Side-chain changes in a minibinder against a DUF177 domain-containing protein

The starting design is a 66-residue minibinder that meets its target with its first strand and second helix. The target is a DUF177 domain-containing protein from the Bacteroidota/Chlorobiota group, or possibly one domain of it.

Target sequence: MAGNGKLSFMIQDLPDGKASKDVSLGLGELDLGENSLLEARVEFNFHKTQWFVDVSFSVNAVVKRQCQRSLKWFETSVESSYHVTYSSEFTHEEIDYSGGKKPFPNPDDPVTLDAEVRDSIVLELPIRPLHPDFIDENGQIKPFSTQTFGDTELETSVDPRWQALKHLK

Starting design: NLELYPERVTFRAWTENDIEVEDTLFHEPSEEDIENARRDPEYYARLMRELQRDFYAKVREKRAAQ

The two are predicted to dock like this:
């Protein structure tokens, strides 16, 4: 998906030295697969020299997810960051958890970082989406067997074997 | 279908003397913008690129005047 260009730029348009760009994303402006972006702020920092262009970004996003246990929808906040260096010394893309290295694009092609921003958000999300009602103040998953009869019916749908099954691949 | 959302983009740059150049752009879609985007999926990407280019041209102009 090409997007609306908010997460894109032309290297040739950047001034030499430092520059930045703050972008607000609204509902659905970034495809997060099963998750829904409600809003995000992305802060880009550019450092252009004659030898390379460094692009760093940080993201603060609010994502809507469906609880695996109760099926209720809930919102969660995500903070993420990444950086990419563009240089003529790179002949192919090298991407790892700490940063990316890319050759310069063709002069007429924009740099588009929608995928990198998307991936940075998704990687910070817990594998199992659970509504905060099932998480204690220490961040631990609440036990199933602590409920009275009236409350227990919703928790019986989330079985400890479910967790083990998700790891069987 | 999503309507075009009001866009807020803030551009910043710094000179060698750490003086900040800043511009904040708000883009509220007109009826024409909505129709153009319907006809051309690249419409908003192209518009955003023009706004970015215009800002960075202002930065270069201010740096040249120092």
């Amino acid at each position: 998906m090409a997007g609306n260009g908010k997460l894109s730029f032309m290297i040739q348009d950047l001034p030499d030295g430092k520059a930045s760009k703050d972008v607000s994303l609204g509902l659905g402006e970034l495809d997060l697969g099963e998750n829904s972006l409600l809003e995000a702020r992305v802060e880009f920092n550019f450092h252009k020299t004659q030898w390379f262009v460094d692009v760093s970004f940080s993201v603060n996003a609010v994502v809507k997810r469906q609880c695996q246990r109760s099926l209720k929808w809930f919102e969660t906040s995500v903070e993420s960051s990444y950086h990419v260096t563009y240089s003529s010394e790179f002949t192919h893309e090298e991407i790892d958890y700490s940063g990316g290295k890319k050759p310069f694009p063709n002069p007429d092609d924009p740099v588009t970082l929608d995928a990198e921003v998307r991936d940075s958000i998704v990687l910070e999300l817990p594998i199992r989406p659970l509504h905060p009602d099932f998480i204690d103040e220490n961040g631990q998953i609440k036990p199933f067997s602590t409920q009275t009869f009236g409350d227990t019916e919703l928790e019986t749908s989330v079985d400890p074997r479910w967790q083990a099954l998700k790891h069987l691949k | 279908n999503l309507e075009l959302y009001p866009e807020r983009v803030t551009f910043r740059a710094w000179t060698e003397n750490d003086i900040e150049v800043e511009d904040t752009l708000f883009h509220e879609p007109s009826e024409e913008d909505i129709e153009n985007a319907r006809r051309d999926p690249e419409y908003y990407a192209r518009l955003m690129r023009e706004l970015q280019r215009d800002f960075y041209a202002k930065v270069r102009e201010k740096r040249a005047a120092q």

None of these binders has been made or assayed, and all structures and binding effects are predictions.

The binder's strand pairs with a target strand, Thr10 and Arg12 forming backbone hydrogen bonds to target Asp22 and Ser20. Binder Val9, Phe11 and Trp14 cover the target between Lys18 and Val23. The helix runs from target Asn4 to Asp16, with binder Gln52 reaching target Lys21 and binder Tyr56 resting on target Asp13, Leu14 and Pro15.

1. Q52E is predicted to help binding. In the binder's helix, Gln52 hydrogen-bonds to target Lys21 and the backbone of target Ser8. Glutamate gives up the Ser8 bond but forms a salt bridge with the lysine, and this pairing of opposite charges probably accounts for the gain. The change is kept.

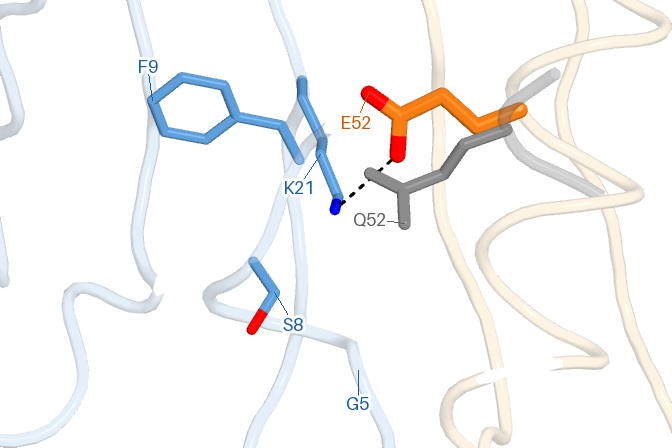
Q52E beside target Gly5, Ser8, Phe9 and Lys21, with the old side chain gray, the new one orange and target residues blue. The close-ups each come from a single predicted structure, whose polar contacts are dashed; the text follows the consensus of the predictions, so the two can differ.

2. The computed outcome of R8E is no real change in binding. Arginine and glutamate at this strand position both only graze target Asp22, Val23 and Ser24, so reversing the charge seems to have little to act on. The change is set aside.

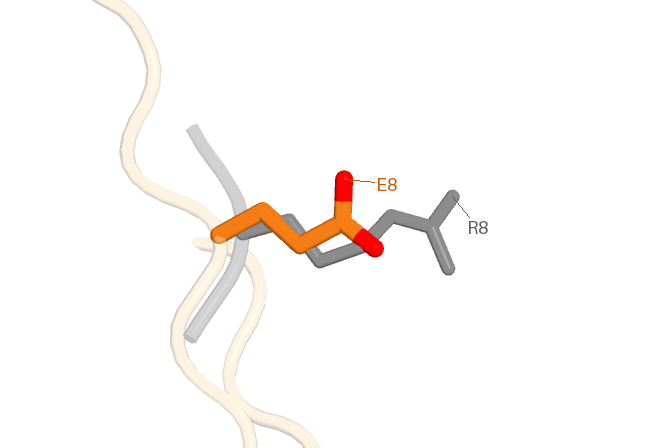
R8E on the binder, with no target residue near enough to be drawn.

3. Compared with the best design so far, the binder carrying R63L shows a loss of predicted affinity. Arg63, late in the binder's helix, hydrogen-bonds to the backbone of target Asp16. A leucine side chain cannot do so, and here it finds no lasting contact. New hydrogen bonds from the binder's strand to target Lys18 and Ser20 apparently do not compensate, and the change is dropped.

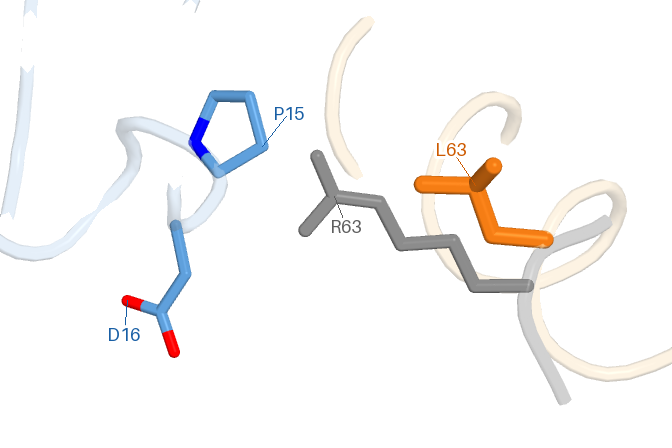
R63L with target Pro15 and Asp16.

4. Predicted affinity for the E7T variant goes up. Binder Glu7 hardly reaches target Lys6, and in the starting design it lies near the like charge of target Glu29. Threonine, neutral and well suited to a strand, rests against Lys6 and hydrogen-bonds to it. Binder Tyr5 also settles on target Leu27 and Glu29, and binder Arg8 pairs its backbone with target Ser24. Removing the charge may let this end of the strand draw closer. The change is kept.

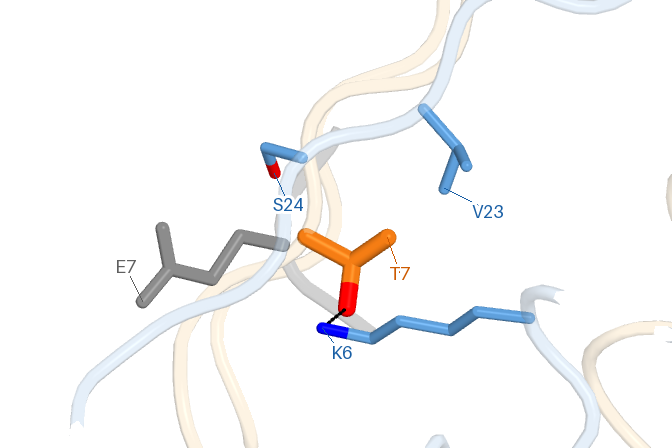
E7T with target Lys6, Val23 and Ser24.

5. Under the F55L variant, interaction with the target is expected to be favoured. Neither side chain at this helix position keeps contact with the target, so the effect is presumably indirect. Binder Phe11 gains contact with target Leu14 and Pro15, and the backbone of binder Tyr5 bonds to target Lys6, while some other contacts lapse, including binder Tyr56 on target Leu14. The smaller leucine may let its neighbours repack. The change is kept.

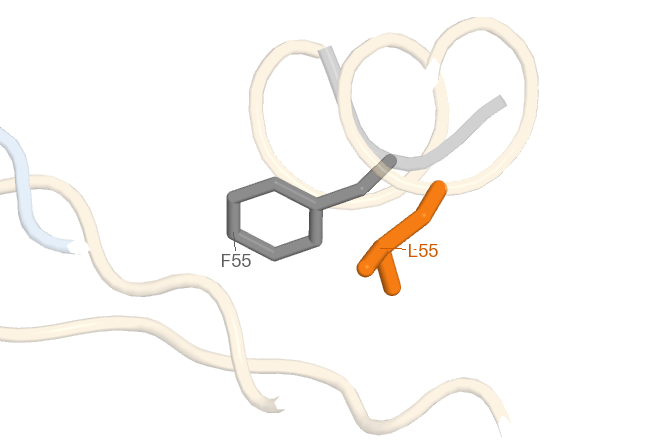
F55L on the binder, with no target residue near enough to be drawn.

6. With R8E, now made in this newer background, modelled binding comes out weaker than for the best design so far. Binder Arg8 now has a backbone pairing with target Ser24 to lose, and Glu8 only brushes that strand. The bond from binder Tyr5 to target Lys6 also goes. Both bonds use the binder's backbone, which suggests a local shift of the chain. The change is dropped.

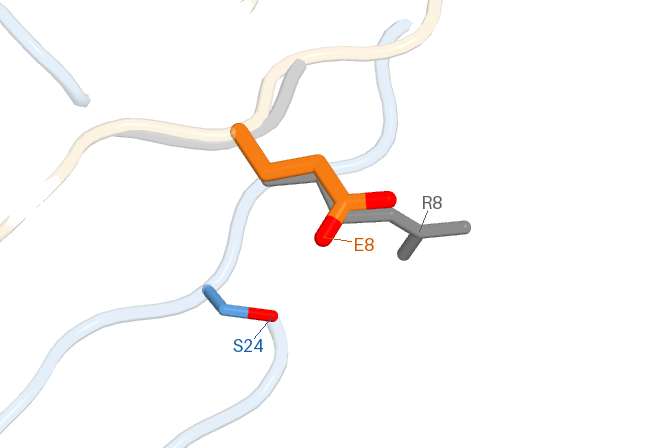
R8E with target Ser24.

7. Y5Q+R8E+E52Q+R63L seems, by prediction, to help binding. In the binder's opening loop, Gln5 lies on target Gly26, Leu27 and Glu29 as tyrosine does, and adds a hydrogen bond to the Leu27 backbone. The backbone bond to target Lys6 passes to binder Pro6. Binder Glu8 now keeps the pairing with target Ser24 and forms a salt bridge with target Arg41. In the helix, Gln52 trades the salt bridge to target Lys21 for a hydrogen bond, and also bonds to the backbone of target Gly5. Binder Leu63 loses the bond to target Asp16 but rests on target Pro15. All four changes are kept, though none can be credited separately. R8E and R63L each fare worse alone, and E52Q undoes an earlier gain, so context appears to matter.

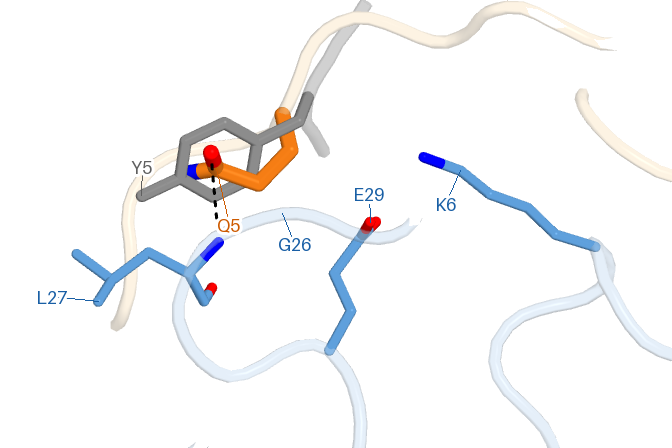
Y5Q with target Lys6, Gly26, Leu27 and Glu29.

8. The predicted outcome of W14L+A45L+M48Y+Q52H is a large loss of binding. Before the changes, binder Trp14 covers target Lys18, Ala19 and Ser20, while the three helix residues fit against target Asn4, Gly5 and Lys6. The variant cannot be placed reliably on the target, so its contacts are unknown. Less surface on the strand and crowding along the helix are both plausible causes. The changes are dropped.

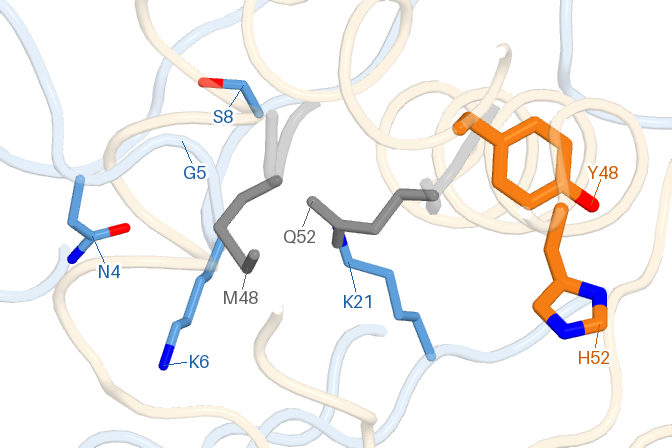
Q52H and M48Y, laid onto the earlier design's pose, with target Asn4, Gly5, Lys6, Ser8 and Lys21.

9. Against the best design so far, the binder carrying Q52N shows a loss of computed affinity. Asparagine keeps the hydrogen bond to target Lys21 but loses glutamine's contacts with target Gly5 and Lys6. Shorter by one carbon, it probably cannot span both sites. Neighbouring helix contacts with target Asn4, Gly5 and Met10 also lapse, and Gln52 stays.

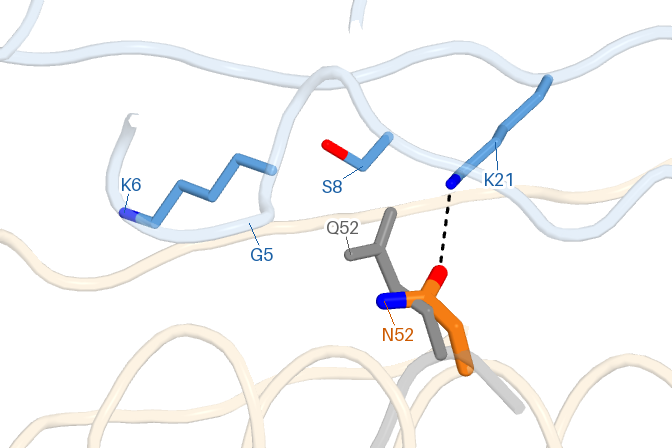
Q52N with target Gly5, Lys6, Ser8 and Lys21.

10. Predicted affinity for the L2V variant stays about the same. Leu2, near the binder's amino terminus, only skims target Gly28, and the shorter valine makes no persistent contact. There seems to be little here to lose, and the change is set aside.

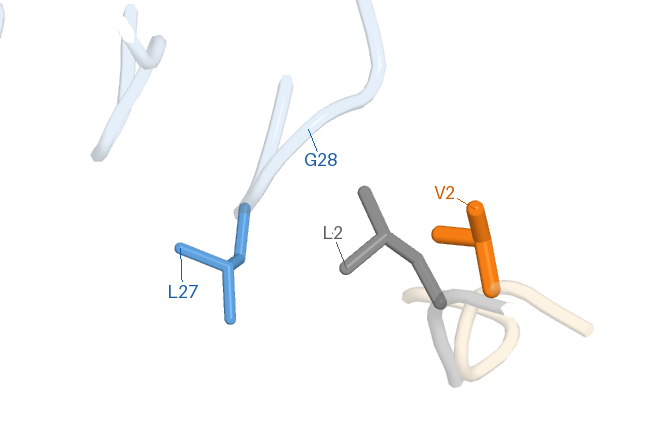
L2V with target Leu27 and Gly28.

11. Under the L2M variant, interaction with the target is expected to be essentially unaffected. Flexible methionine finds no regular partner in place of leucine's slight touch on target Gly28. The salt bridge from binder Glu8 to target Arg41 disappears without evident cost, which suggests that it is not essential. Leu2 stays in the binder.

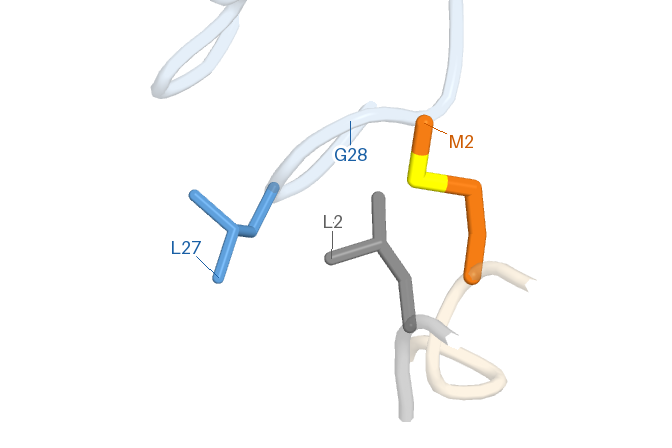
L2M with target Leu27 and Gly28.

12. With F11S, modelled binding comes out far weaker than for the best design so far. Phe11 projects from the binder's strand into a site lined by target Leu14, Pro15, Ala19, Ser20, Lys21 and Phe46. With serine, no dependable bound arrangement emerges. A small polar side chain presumably leaves this largely nonpolar site unfilled, and this single change points to the ring as an anchor. It is dropped in favour of phenylalanine.

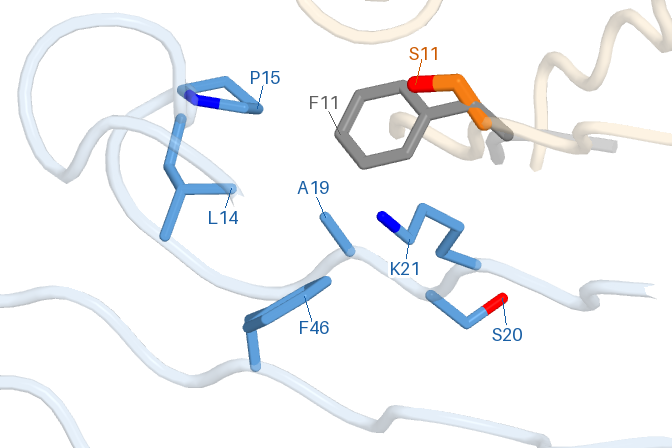
F11S, laid onto the earlier design's pose, with target Leu14, Pro15, Ala19, Ser20, Lys21 and Phe46.

13. Q5F+T7Y+Q52L+R53G is predicted to hurt binding severely. Binder Phe5 loses the hydrogen bond to target Leu27, and binder Tyr7 bonds to the backbone of target Asn4 instead of to target Lys6. Binder Leu52 forfeits the bonds to target Gly5 and Lys21. Glycine removes binder Arg53's contact with target Met10 and its salt bridge with target Asp13, and may also loosen the helix. The loss of polar partners is a likely cause, but it cannot be apportioned. The changes are dropped.

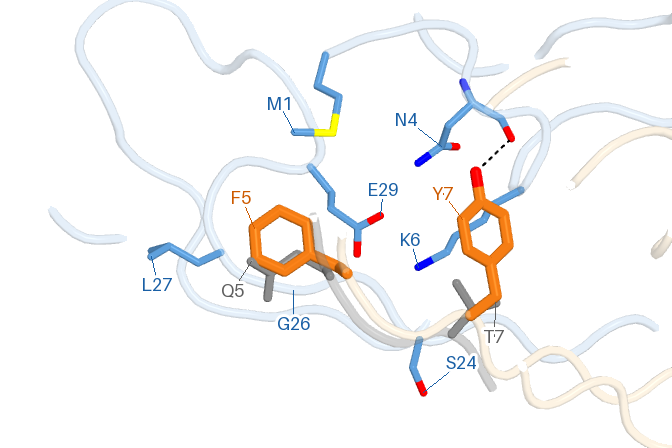
Q5F and T7Y with target residues including Asn4, Lys6, Gly26, Leu27 and Glu29.

14. The computed outcome of T10Q+A13V+Q52K+R53Y is a large loss of binding. Beforehand, binder Thr10 pairs with target Asp22, binder Ala13 scarcely meets the target, and binder Gln52 and Arg53 engage target Lys21 and Asp13. The variant has no trustworthy placement. Its Lys52 might repel target Lys21, and its Tyr53 cannot form a salt bridge, but the strand changes could also contribute. None is kept.

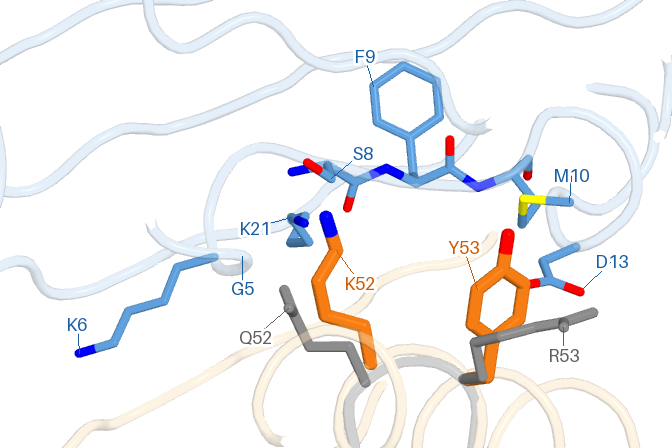
Q52K and R53Y, laid onto the earlier design's pose, with target residues including Gly5, Lys6, Met10, Asp13 and Lys21.

15. Relative to the best design so far, the binder carrying Y56K shows a loss of predicted affinity. From the helix, Tyr56 lies against target Phe9, Asp13 and Lys21, and hydrogen-bonds to Lys21 and the backbone of target Ser8. Lysine retains only the Asp13 contact, probably because a thin, charged chain cannot replace a broad ring. The change is dropped.

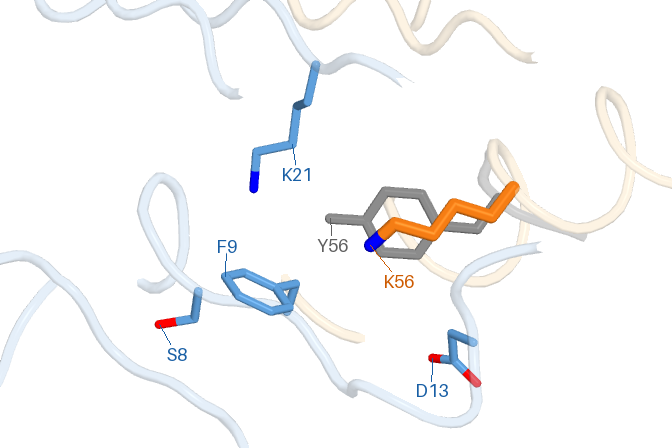
Y56K with target Ser8, Phe9, Asp13 and Lys21.

16. Predicted affinity for the V9K+F11W+W14L+Y56V variant goes down sharply. Binder Val9, Phe11 and Tyr56 all touch target Lys21, and binder Trp14 covers the target strand just before it. No credible complex is obtained for the variant. An added positive charge, an oversized ring at position 11 and the removal of two other rings could each contribute. The changes are dropped.

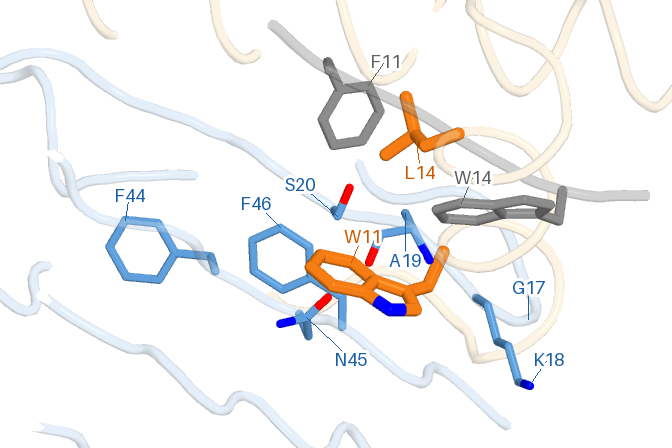
F11W and W14L, laid onto the earlier design's pose, with target residues including Lys18, Ala19, Ser20 and Phe46.

17. With Y56F, modelled binding comes out about equal to the best design so far. Phenylalanine loses tyrosine's hydrogen bonds, but still lies against target Phe9, Asp13 and Lys21 and adds target Leu14. Together with Y56K, this suggests that the ring matters more than its hydroxyl. Tyr56 stays in the binder.

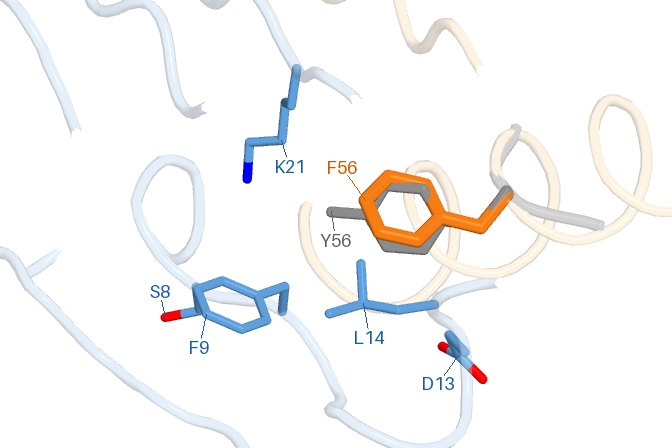
Y56F with target Ser8, Phe9, Asp13, Leu14 and Lys21.

The best design overall is variant 7, which differs from the start by Y5Q+E7T+R8E+F55L+R63L, position 52 having returned to glutamine. Its predicted binding is far better than that of the start, and its interface is modelled with confidence.

Final design: NLELQPTEVTFRAWTENDIEVEDTLFHEPSEEDIENARRDPEYYARLMRELQRDLYAKVREKLAAQ

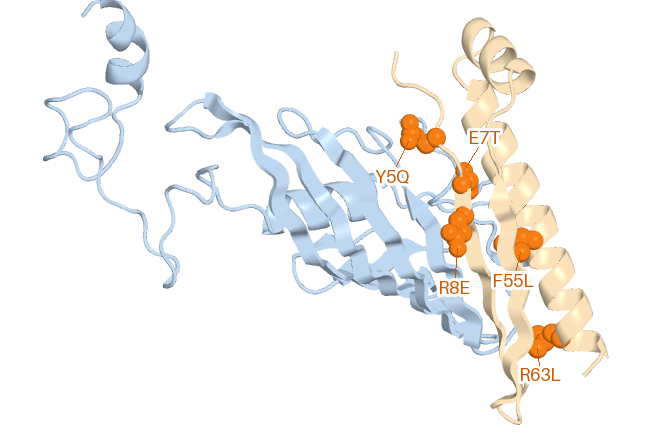
The final complex, with the target pale blue, the binder pale orange and side chains that differ from the start as orange spheres.

The predictions favour a binder strand that pairs through positions 8, 10, 12 and 14 with target Ser24, Asp22, Ser20 and Lys18, and places phenylalanine at 11 among target Leu14, Pro15 and Phe46. Threonine is preferred to glutamate at 7. Binder Gln5, Val9 and Trp14 add contacts, though none is varied alone, while position 2 matters little.

Along the binder's helix, the predictions favour an aromatic ring at 56, leucine over phenylalanine at 55, and glutamine or glutamate at 52, facing target Lys21. Arginine at 53 complements target Asp13, although its share is not isolated. They argue against serine at 11, asparagine at 52 and lysine at 56. Glutamate at 8 and leucine at 63 belong to the best combination, but neither is predicted to help as a single change.